How does a binder grip a surface that mixes exposed backbone and nonpolar patches with charges of both signs? Polar groups need new partners as they lose their water, while nonpolar ones need a close fit. That is the problem this site on the putative glutamine amidotransferase MTH_191, from Methanothermobacter thermautotrophicus, sets for a nanobody. All structures and outcomes here are computed rather than measured.

Target sequence: CGIAGVVYKDGKLHSVGADMTRMLHALQHRGPDSAGFAIYGGLGLEENDYLLNIEVKDKPGLLDMVKETVELVSPIGSDEVIPSVENHIIYRCRITLESFSQLKPLIMDIDSIDDVIVLNGSHSFEMIKDVGSVLEIADRYDTWSKKGTHAIGHTRFSTESIVDRYHAHPFQSYIIPDITVVHNGQITNYWKIREPLERKGHIFETNNDTECIVHYVADKLASGYSLEEALEQSVKDMDGPFSYIVGTPQGVGIAKDQLGLRPGVMAENDEVFAVASEEVSLREVMDTSEVEQISPGEVRVYEI

Starting nanobody: EVQLVESGGGLVQPGGSLRLSCAASGFTFSDYVMSWYRQAPGKGRELVAGISTGGNTNYADSVKGRFTISRDNAKNTLYLQMNSLRPEDTAVYYCVARIWTHDASSQYWGQGTLVTVSS

Predicted starting complex, target first:
């Protein structure tokens, strides 16, 4: 598995989709099964608009049922169908909601349809996650043309990823708008972290430890922590070897476990901050003459 | 013109109690996550307690069981009840309002109120 992040410090639109594609491709050392992107800052949606990203089995009438369900809440604006593998399509549509609080309930309604899975809904970032190699996914979704201010991404090898786009990274929480996580490693006290979050009303869709991370961080932000403070607390509370990158509309954060057992490097110049599992990935977006190892227990936050 | 105005600080003996208040104006109070920070002499600012828009609370380990954060959305006021005060609680206490949006985060800090716990 590999993770990567890139932030342009000037807050302007840059070719971050191309950057992340090259960074993730450089991390693929064996026949990879999946890749995922969160590309921030480039969607250009109107204030109350959201992009829904829905996996639909390619069978008669099912997409129409999805559209009918969405239309109970919002007229559908622009939409598209992207053919994918394993007899599925990816349906994307722009919707308008009266408030952010309507988003998760709508997602849950759409998710209740058999053979339909909502991959995400968002306002400020585009989520792309699918089975296949980074280059196959990049061609399928045209990640090369995507612009933004920052991006995070993940690539992994997994025999189960062929049928399970939803469990690919990034993971998202809906308590705080547009927060995502990519992760390398393992949270060994996962259930101890999860139980209090469920009592507070966080809804877990999977048993994946990365989903636990995104809900934890979102919970801390919702409770008065800064992003840096939330990440610092996570390093104290979470056990196991881990490195993760959190994406928010304002930037990225990184955290590494107290033992520092997972690989991670970062570099910064006047224009760009970048983080990756391996130095070869950083070289895709900047001069790597001064590459820094992420220290055990280190937290770092870049907000534009 | 966002304003956060803290009050209720002062001198108190160890074991005593104080109630801090933060009067807020210039924004929709119920949409903001509210918190108390403190800064002891020669130290950095630290989070003491936070309260979500829905009323869920969190506390620093050093104050758990002694301090209680609360909010009154009808009065646009944040509170911190501080019981069993110790000399190490001596600090300037700040009211902080944060909102997380799709476009940006906003945060506002009050001027602070001094709490001195001295025997």
């Amino acid at each position: 598995c590999g993770i990567a992040g890139v932030v342009y410090k000037d807050g302007k639109l840059h070719s971050v989709g191309a950057d992340m594609t090259r960074m993730l491709h450089a991390l693929q050392h064996r026949g990879p099964d999946s890749a995922g992107f969160a590309i921030y800052g480039g969607l250009g949606l109107e204030e109350n608009d959201y992009l829904l990203n829905i996996e639909v089995k390619d069978k008669p009438g099912l997409l129409d049922m999805v559209k009918e369900t969405v239309e109970l809440v919002s007229p559908i604006g622009s939409d598209e169908v992207i053919p994918s593998v394993e007899n599925h399509i990816i349906y994307r549509c722009r919707i308008t909601l009266e408030s952010f609080s309507q988003l998760k309930p709508l997602i849950m309604d759409i998710d209740s349809i058999d053979d339909v899975i909502v991959l995400n809904g968002s306002h400020s970032f585009e989520m792309i996650k699918d089975v296949g190699s980074v280059l196959e996914i990049a061609d399928r979704y045209d990640t090369w043309s995507k612009k933004g201010t920052h991006a995070i991404g993940h690539t992994r090898f997994s025999t189960e990823s062929i049928v399970d786009r939803y469990h690919a990274h990034p993971f998202q929480s809906y308590i705080i708008p547009d927060i995502t996580v990519v992760h390398n490693g393992q949270i060994t006290n996962y259930w101890k972290i999860r139980e209090p979050l469920e009592r507070k009303g966080h809804i877990f869709e999977t048993n994946n430890d990365t989903e636990c991370i995104v809900h934890y961080v979102a919970d801390k932000l919702a409770s008065g922590y800064s992003l840096e403070e939330a990440l610092e607390q996570s390093v104290k509370d979470m056990d196991g070897p881990f490195s993760y990158i959190v994406g928010t509309p304002q930037g990225v954060g990184i955290a590494k476990d107290q033992l520092g057992l997972r690989p991670g490097v970062m570099a910064e110049n006047d224009e760009v901050f970048a983080v990756a599992s391996e130095e070869v990935s950083l070289r895709e977006v900047m001069d790597t003459s001064e590459v820094e190892q992420i220290s055990p227990g280190e937290v770092r936050v870049y907000e534009i | 013109e966002v304003q956060l105005v803290e009050s209720g600080g002062g001198l108190v003996q160890p074991g005593g109690s104080l109630r801090l208040s933060c009067a807020a104006s210039g924004f929709t109070f119920s949409d903001y996550v509210m918190s108390w920070y403190r800064q002891a002499p020669g130290k950095g600012r630290e989070l003491v307690a936070g309260i979500s828009t829905g009323g869920n609370t969190n506390y620093a380990d050093s104050v758990k069981g002694r301090f209680t954060i609360s909010r009154d959305n009808a009065k646009n006021t944040l509170y911190l009840q501080m019981n069993s005060l110790r000399p190490e609680d001596t600090a300037v206490y700040y009211c902080v309002a944060r909102i997380w949006t799709h476009d940006a985060s906003s945060q506002y800090w009050g001027q602070g109120t001094l709490v001195t716990v001295s025997s």

Numbering is sequential along each chain and follows no antibody scheme. Each mutant is built on the current lead, initially the starting nanobody.

The binder's N58, in CDR2, rests against target S223, so if I introduce N58S, does predicted binding go down?

Yes, it drops, and the starting design remains the current lead. Serine only grazes target S223 and Y225, probably because it is too short to fill the space beside them.

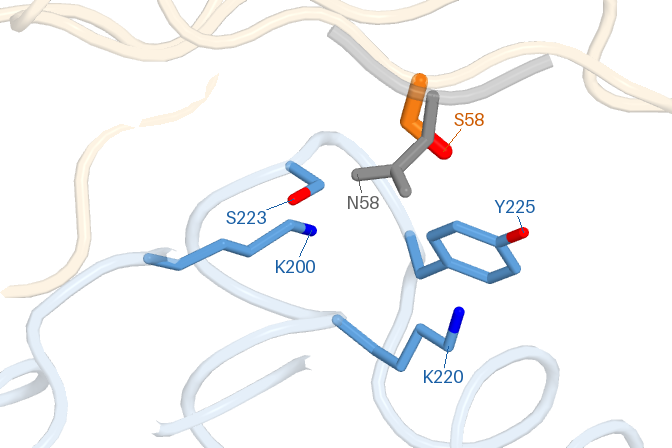
N58S is shown with target K200, K220, S223 and Y225, with the old side chain in gray, the new one in orange and target residues in blue. In every panel, a dashed line is a polar contact in that particular model; a bond that most other predictions lack is treated as absent in the text.

In CDR1, V33 lies against target A222 and S223. Is V33I a neutral change as far as binding goes?

Yes, it is predicted to be about neutral, and valine stays. Isoleucine covers the same residues, which suggests that its extra carbon finds little more to bury at this helix end.

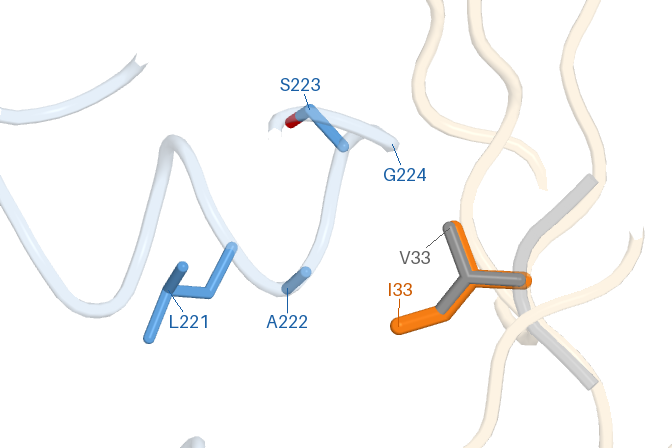
V33I is shown with target L221, A222, S223 and G224.

Back at the binder's N58, which leans on target S223, how does the N58D mutant bind compared with the current lead?

It is predicted to bind more tightly and becomes the current lead. Aspartate forms a salt bridge with target K220 and lies against Y225, hydrogen bonding to it. Since aspartate and asparagine are nearly the same size, charge is the likely advantage, apparently outweighing repulsion from the target's nearby D219.

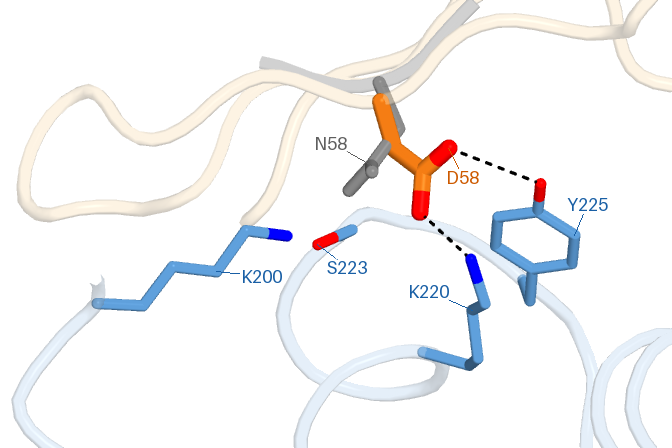
N58D is shown with target K200, K220, S223 and Y225.

W100, in CDR3, covers target I176 and L221 and hydrogen bonds to the L221 backbone. Should W100I be considered a gain-of-binding mutant?

No, it loses binding in the prediction, so tryptophan stays. Isoleucine still reaches L221 but gives up I176 and the hydrogen bond. Being nonpolar seems insufficient here, where the broad indole ring spans a patch that a smaller side chain cannot.

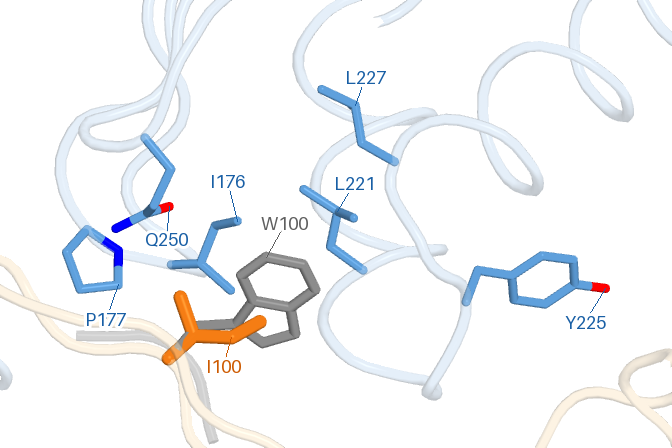
W100I is shown with target I176, P177, L221, Y225, L227 and Q250.

Next along CDR3, T101 only brushes target P177, P249 and Q250. Is there any binding penalty from T101Y?

None is predicted, and no bonus either, so the current lead stands. Tyrosine makes just a glancing contact with P177. Some contacts shift elsewhere, but the ring itself appears to find no surface to settle on.

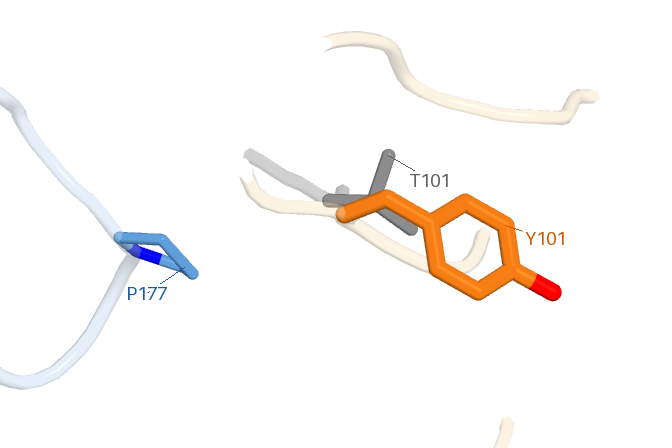
T101Y is shown with target P177.

D103, also in CDR3, skims target H123 and Q250. If I introduce D103S, does binding go down?

No, predicted binding goes up, and the edit joins N58D in the current lead. Serine itself hardly meets Q250, but the binder's neighboring H102 gains hydrogen bonds to target H123 and the E47 backbone, while losing contact with F100, P177 and D178. Removing a charge with no partner may make the loop easier to seat.

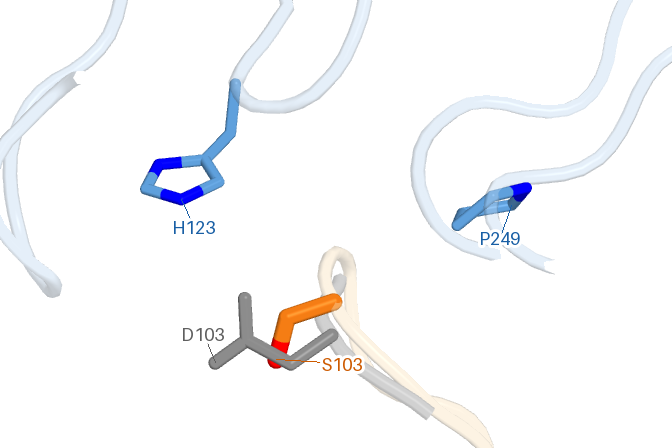
D103S is shown with target H123 and P249.

The binder's T101 lightly touches target P177, P249 and Q250, and its A104 grazes Q250. Is T101V/A104N neutral for binding?

No, it is predicted to be detrimental, and neither edit is kept. Valine only skims P177, as asparagine does Q250, while the binder's H102 loses its bond to the target's E47 backbone. The loop may sit less well, though neither edit can be blamed alone.

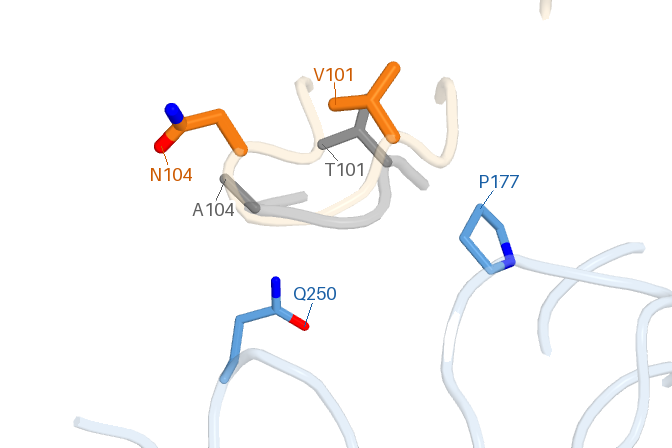
T101V/A104N is shown with target P177 and Q250.

The binder's V33 sits on target A222 and S223, while R98, in CDR3, hydrogen bonds to the target's G224 backbone and lies along S226. How does V33Q/R98N bind compared with the current lead?

Its modelled binding is weaker, and it is set aside. Glutamine keeps only A222, and asparagine scarcely reaches G224. Losing arginine's long reach to the backbone is a plausible cause, but so is putting a polar amide in place of valine.

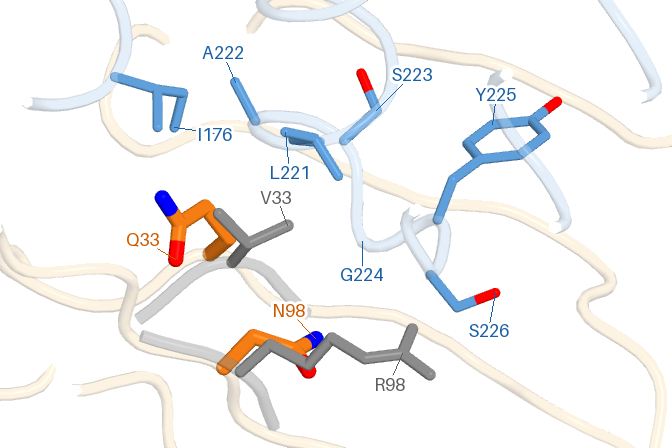
V33Q/R98N is shown with target I176 and the stretch from L221 to S226.

In CDR3, S103 and A104 both make only faint contact with target Q250. Does S103Y/A104L count as a gain-of-binding mutant?

No, it is expected to lose binding, and the current lead is unchanged. Tyrosine presses against target E47 and hydrogen bonds to it, but leucine finds no lasting partner, and the binder's D58 loses its hold on target Y225. The added bulk may shift the binder enough to cost more than the new contact returns.

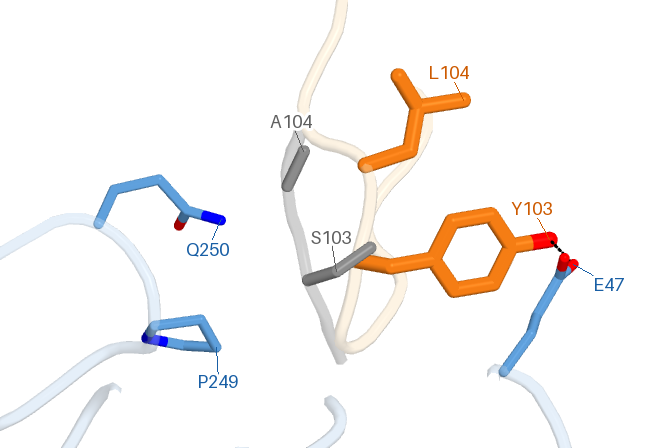
S103Y/A104L is shown with target E47, P249 and Q250.

Like A104, the binder's S105 only brushes target Q250. Any binding penalty from A104G/S105Y?

None; the prediction is a bonus, and both edits enter the current lead. Y105 lies against Q250 and hydrogen bonds to it through its own backbone, while G104 just skims target P249 and Q250. Glycine's flexibility may help the ring settle, but the contributions of these edits cannot be separated.

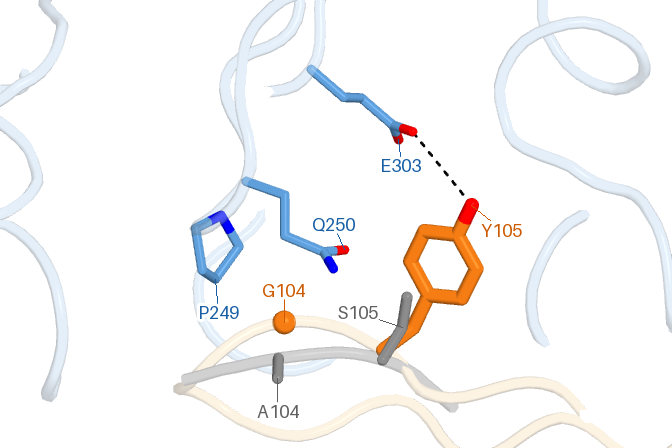
A104G/S105Y is shown with target P249, Q250 and E303.

The binder's D58 pairs with target K220 and both touches and hydrogen bonds to Y225, while its T101 grazes P177 and P249. If I introduce D58E/T101H, does binding go down?

No, computed binding holds about steady, and the edits are not carried forward. Glutamate keeps aspartate's partners and adds a salt bridge to target K200 and contact with S223, but it also approaches the acidic D219. Histidine stays as peripheral as threonine. Repulsion and a more flexible side chain may offset glutamate's extra contacts.

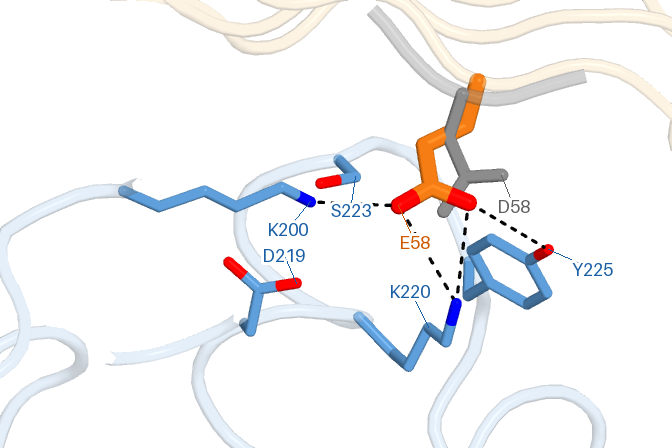
The D58E edit is shown with target K200, D219, K220, S223 and Y225.

S52, in CDR2, is just within reach of target A222. Is S52M a neutral change for binding?

No, it is predicted to be severely detrimental, and serine stays. The mutant cannot be placed reliably on the target, so there are no contacts to explain the loss. One possibility is that methionine has no room this close to the target's helix.

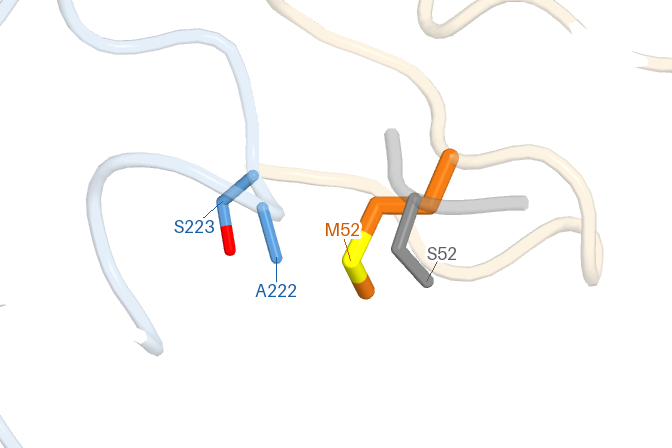
S52M is shown with target A222 and S223.

The binder's W100 still spans target I176 and L221. How does W100V compare with the current lead?

It is predicted to bind far more weakly, so tryptophan is retained. Valine touches I176 but not L221, and the binder's Y105 no longer rests on target Q250. As with isoleucine, a small branched side chain covers only part of the patch, which may also unsettle the rest of CDR3.

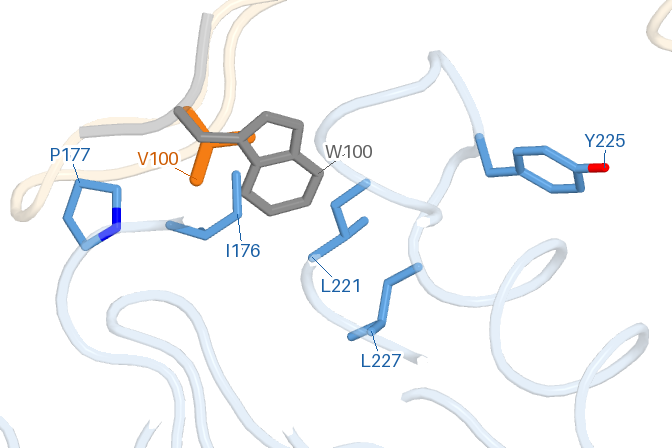
W100V is shown with target I176, P177, L221, Y225 and L227.

H102, in CDR3, nestles against target Y50 and H123. It hydrogen bonds to H123 and the E47 backbone, and through its own backbone to S124. Should H102Q be considered a gain-of-binding mutant?

Yes, it gains slightly in predicted binding and becomes the current lead. Glutamine preserves those contacts and adds a hydrogen bond to Y50. Its flexible amide probably fits these polar groups a little better than a rigid ring does.

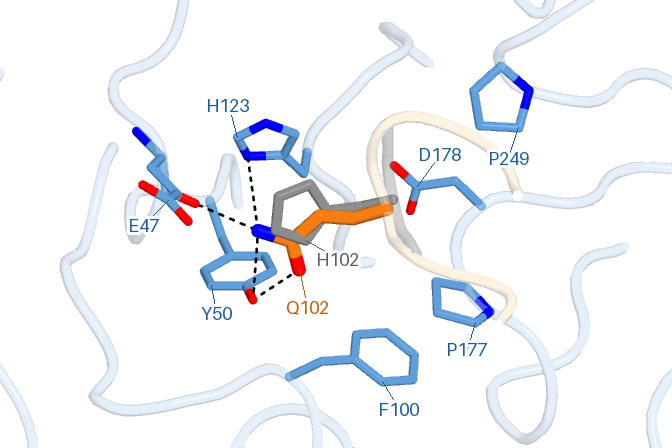
H102Q is shown with target E47, Y50, F100, H123, P177, D178 and P249.

Which design comes out best overall?

It is the one carrying N58D/H102Q/D103S/A104G/S105Y. Its predicted binding is far better than that of the starting nanobody, and its interface is modelled with confidence.

Its sequence is: EVQLVESGGGLVQPGGSLRLSCAASGFTFSDYVMSWYRQAPGKGRELVAGISTGGNTDYADSVKGRFTISRDNAKNTLYLQMNSLRPEDTAVYYCVARIWTQSGYSQYWGQGTLVTVSS

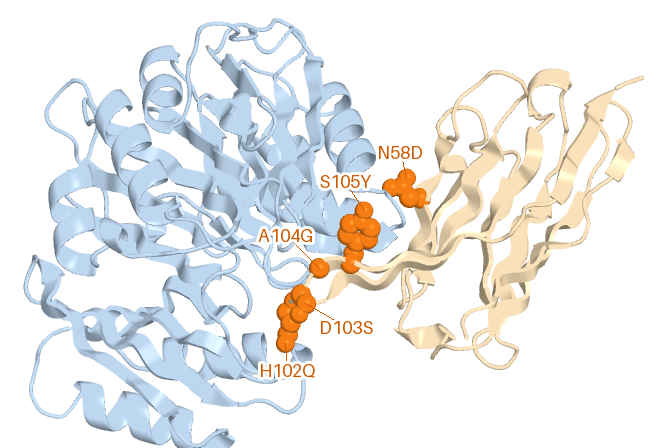
The whole final complex is shown with the target in pale blue, the binder in pale orange and the side chains that differ from the start as orange spheres.

What does this target want from a binder?

The predictions favor tryptophan at binder position 100, spanning target I176 and L221, and an acidic side chain at 58, facing K220 and Y225. At 102 they favor a hydrogen-bonding residue among target E47, Y50 and H123, with glutamine slightly ahead of histidine. Serine is preferred to aspartate at 103, and glycine at 104 works together with tyrosine at 105, which meets target Q250 and E303 in the final design.

Supporting these, a small nonpolar residue at 33, valine or isoleucine, covers target A222 and S223, and R98 reaches the target's G224 backbone. Framework residues Y37 and L47 contact target E229 and Y225 respectively, though neither is varied here.

The predictions argue most strongly against methionine at 52 and valine at 100, and also against isoleucine at 100 and serine at 58. V33Q/R98N and the paired edits that enlarge position 104 fare poorly too, with no single edit shown to be responsible. A larger ring at 101 brings no predicted benefit, so added bulk seems useful only where the target offers both room and a surface to meet it.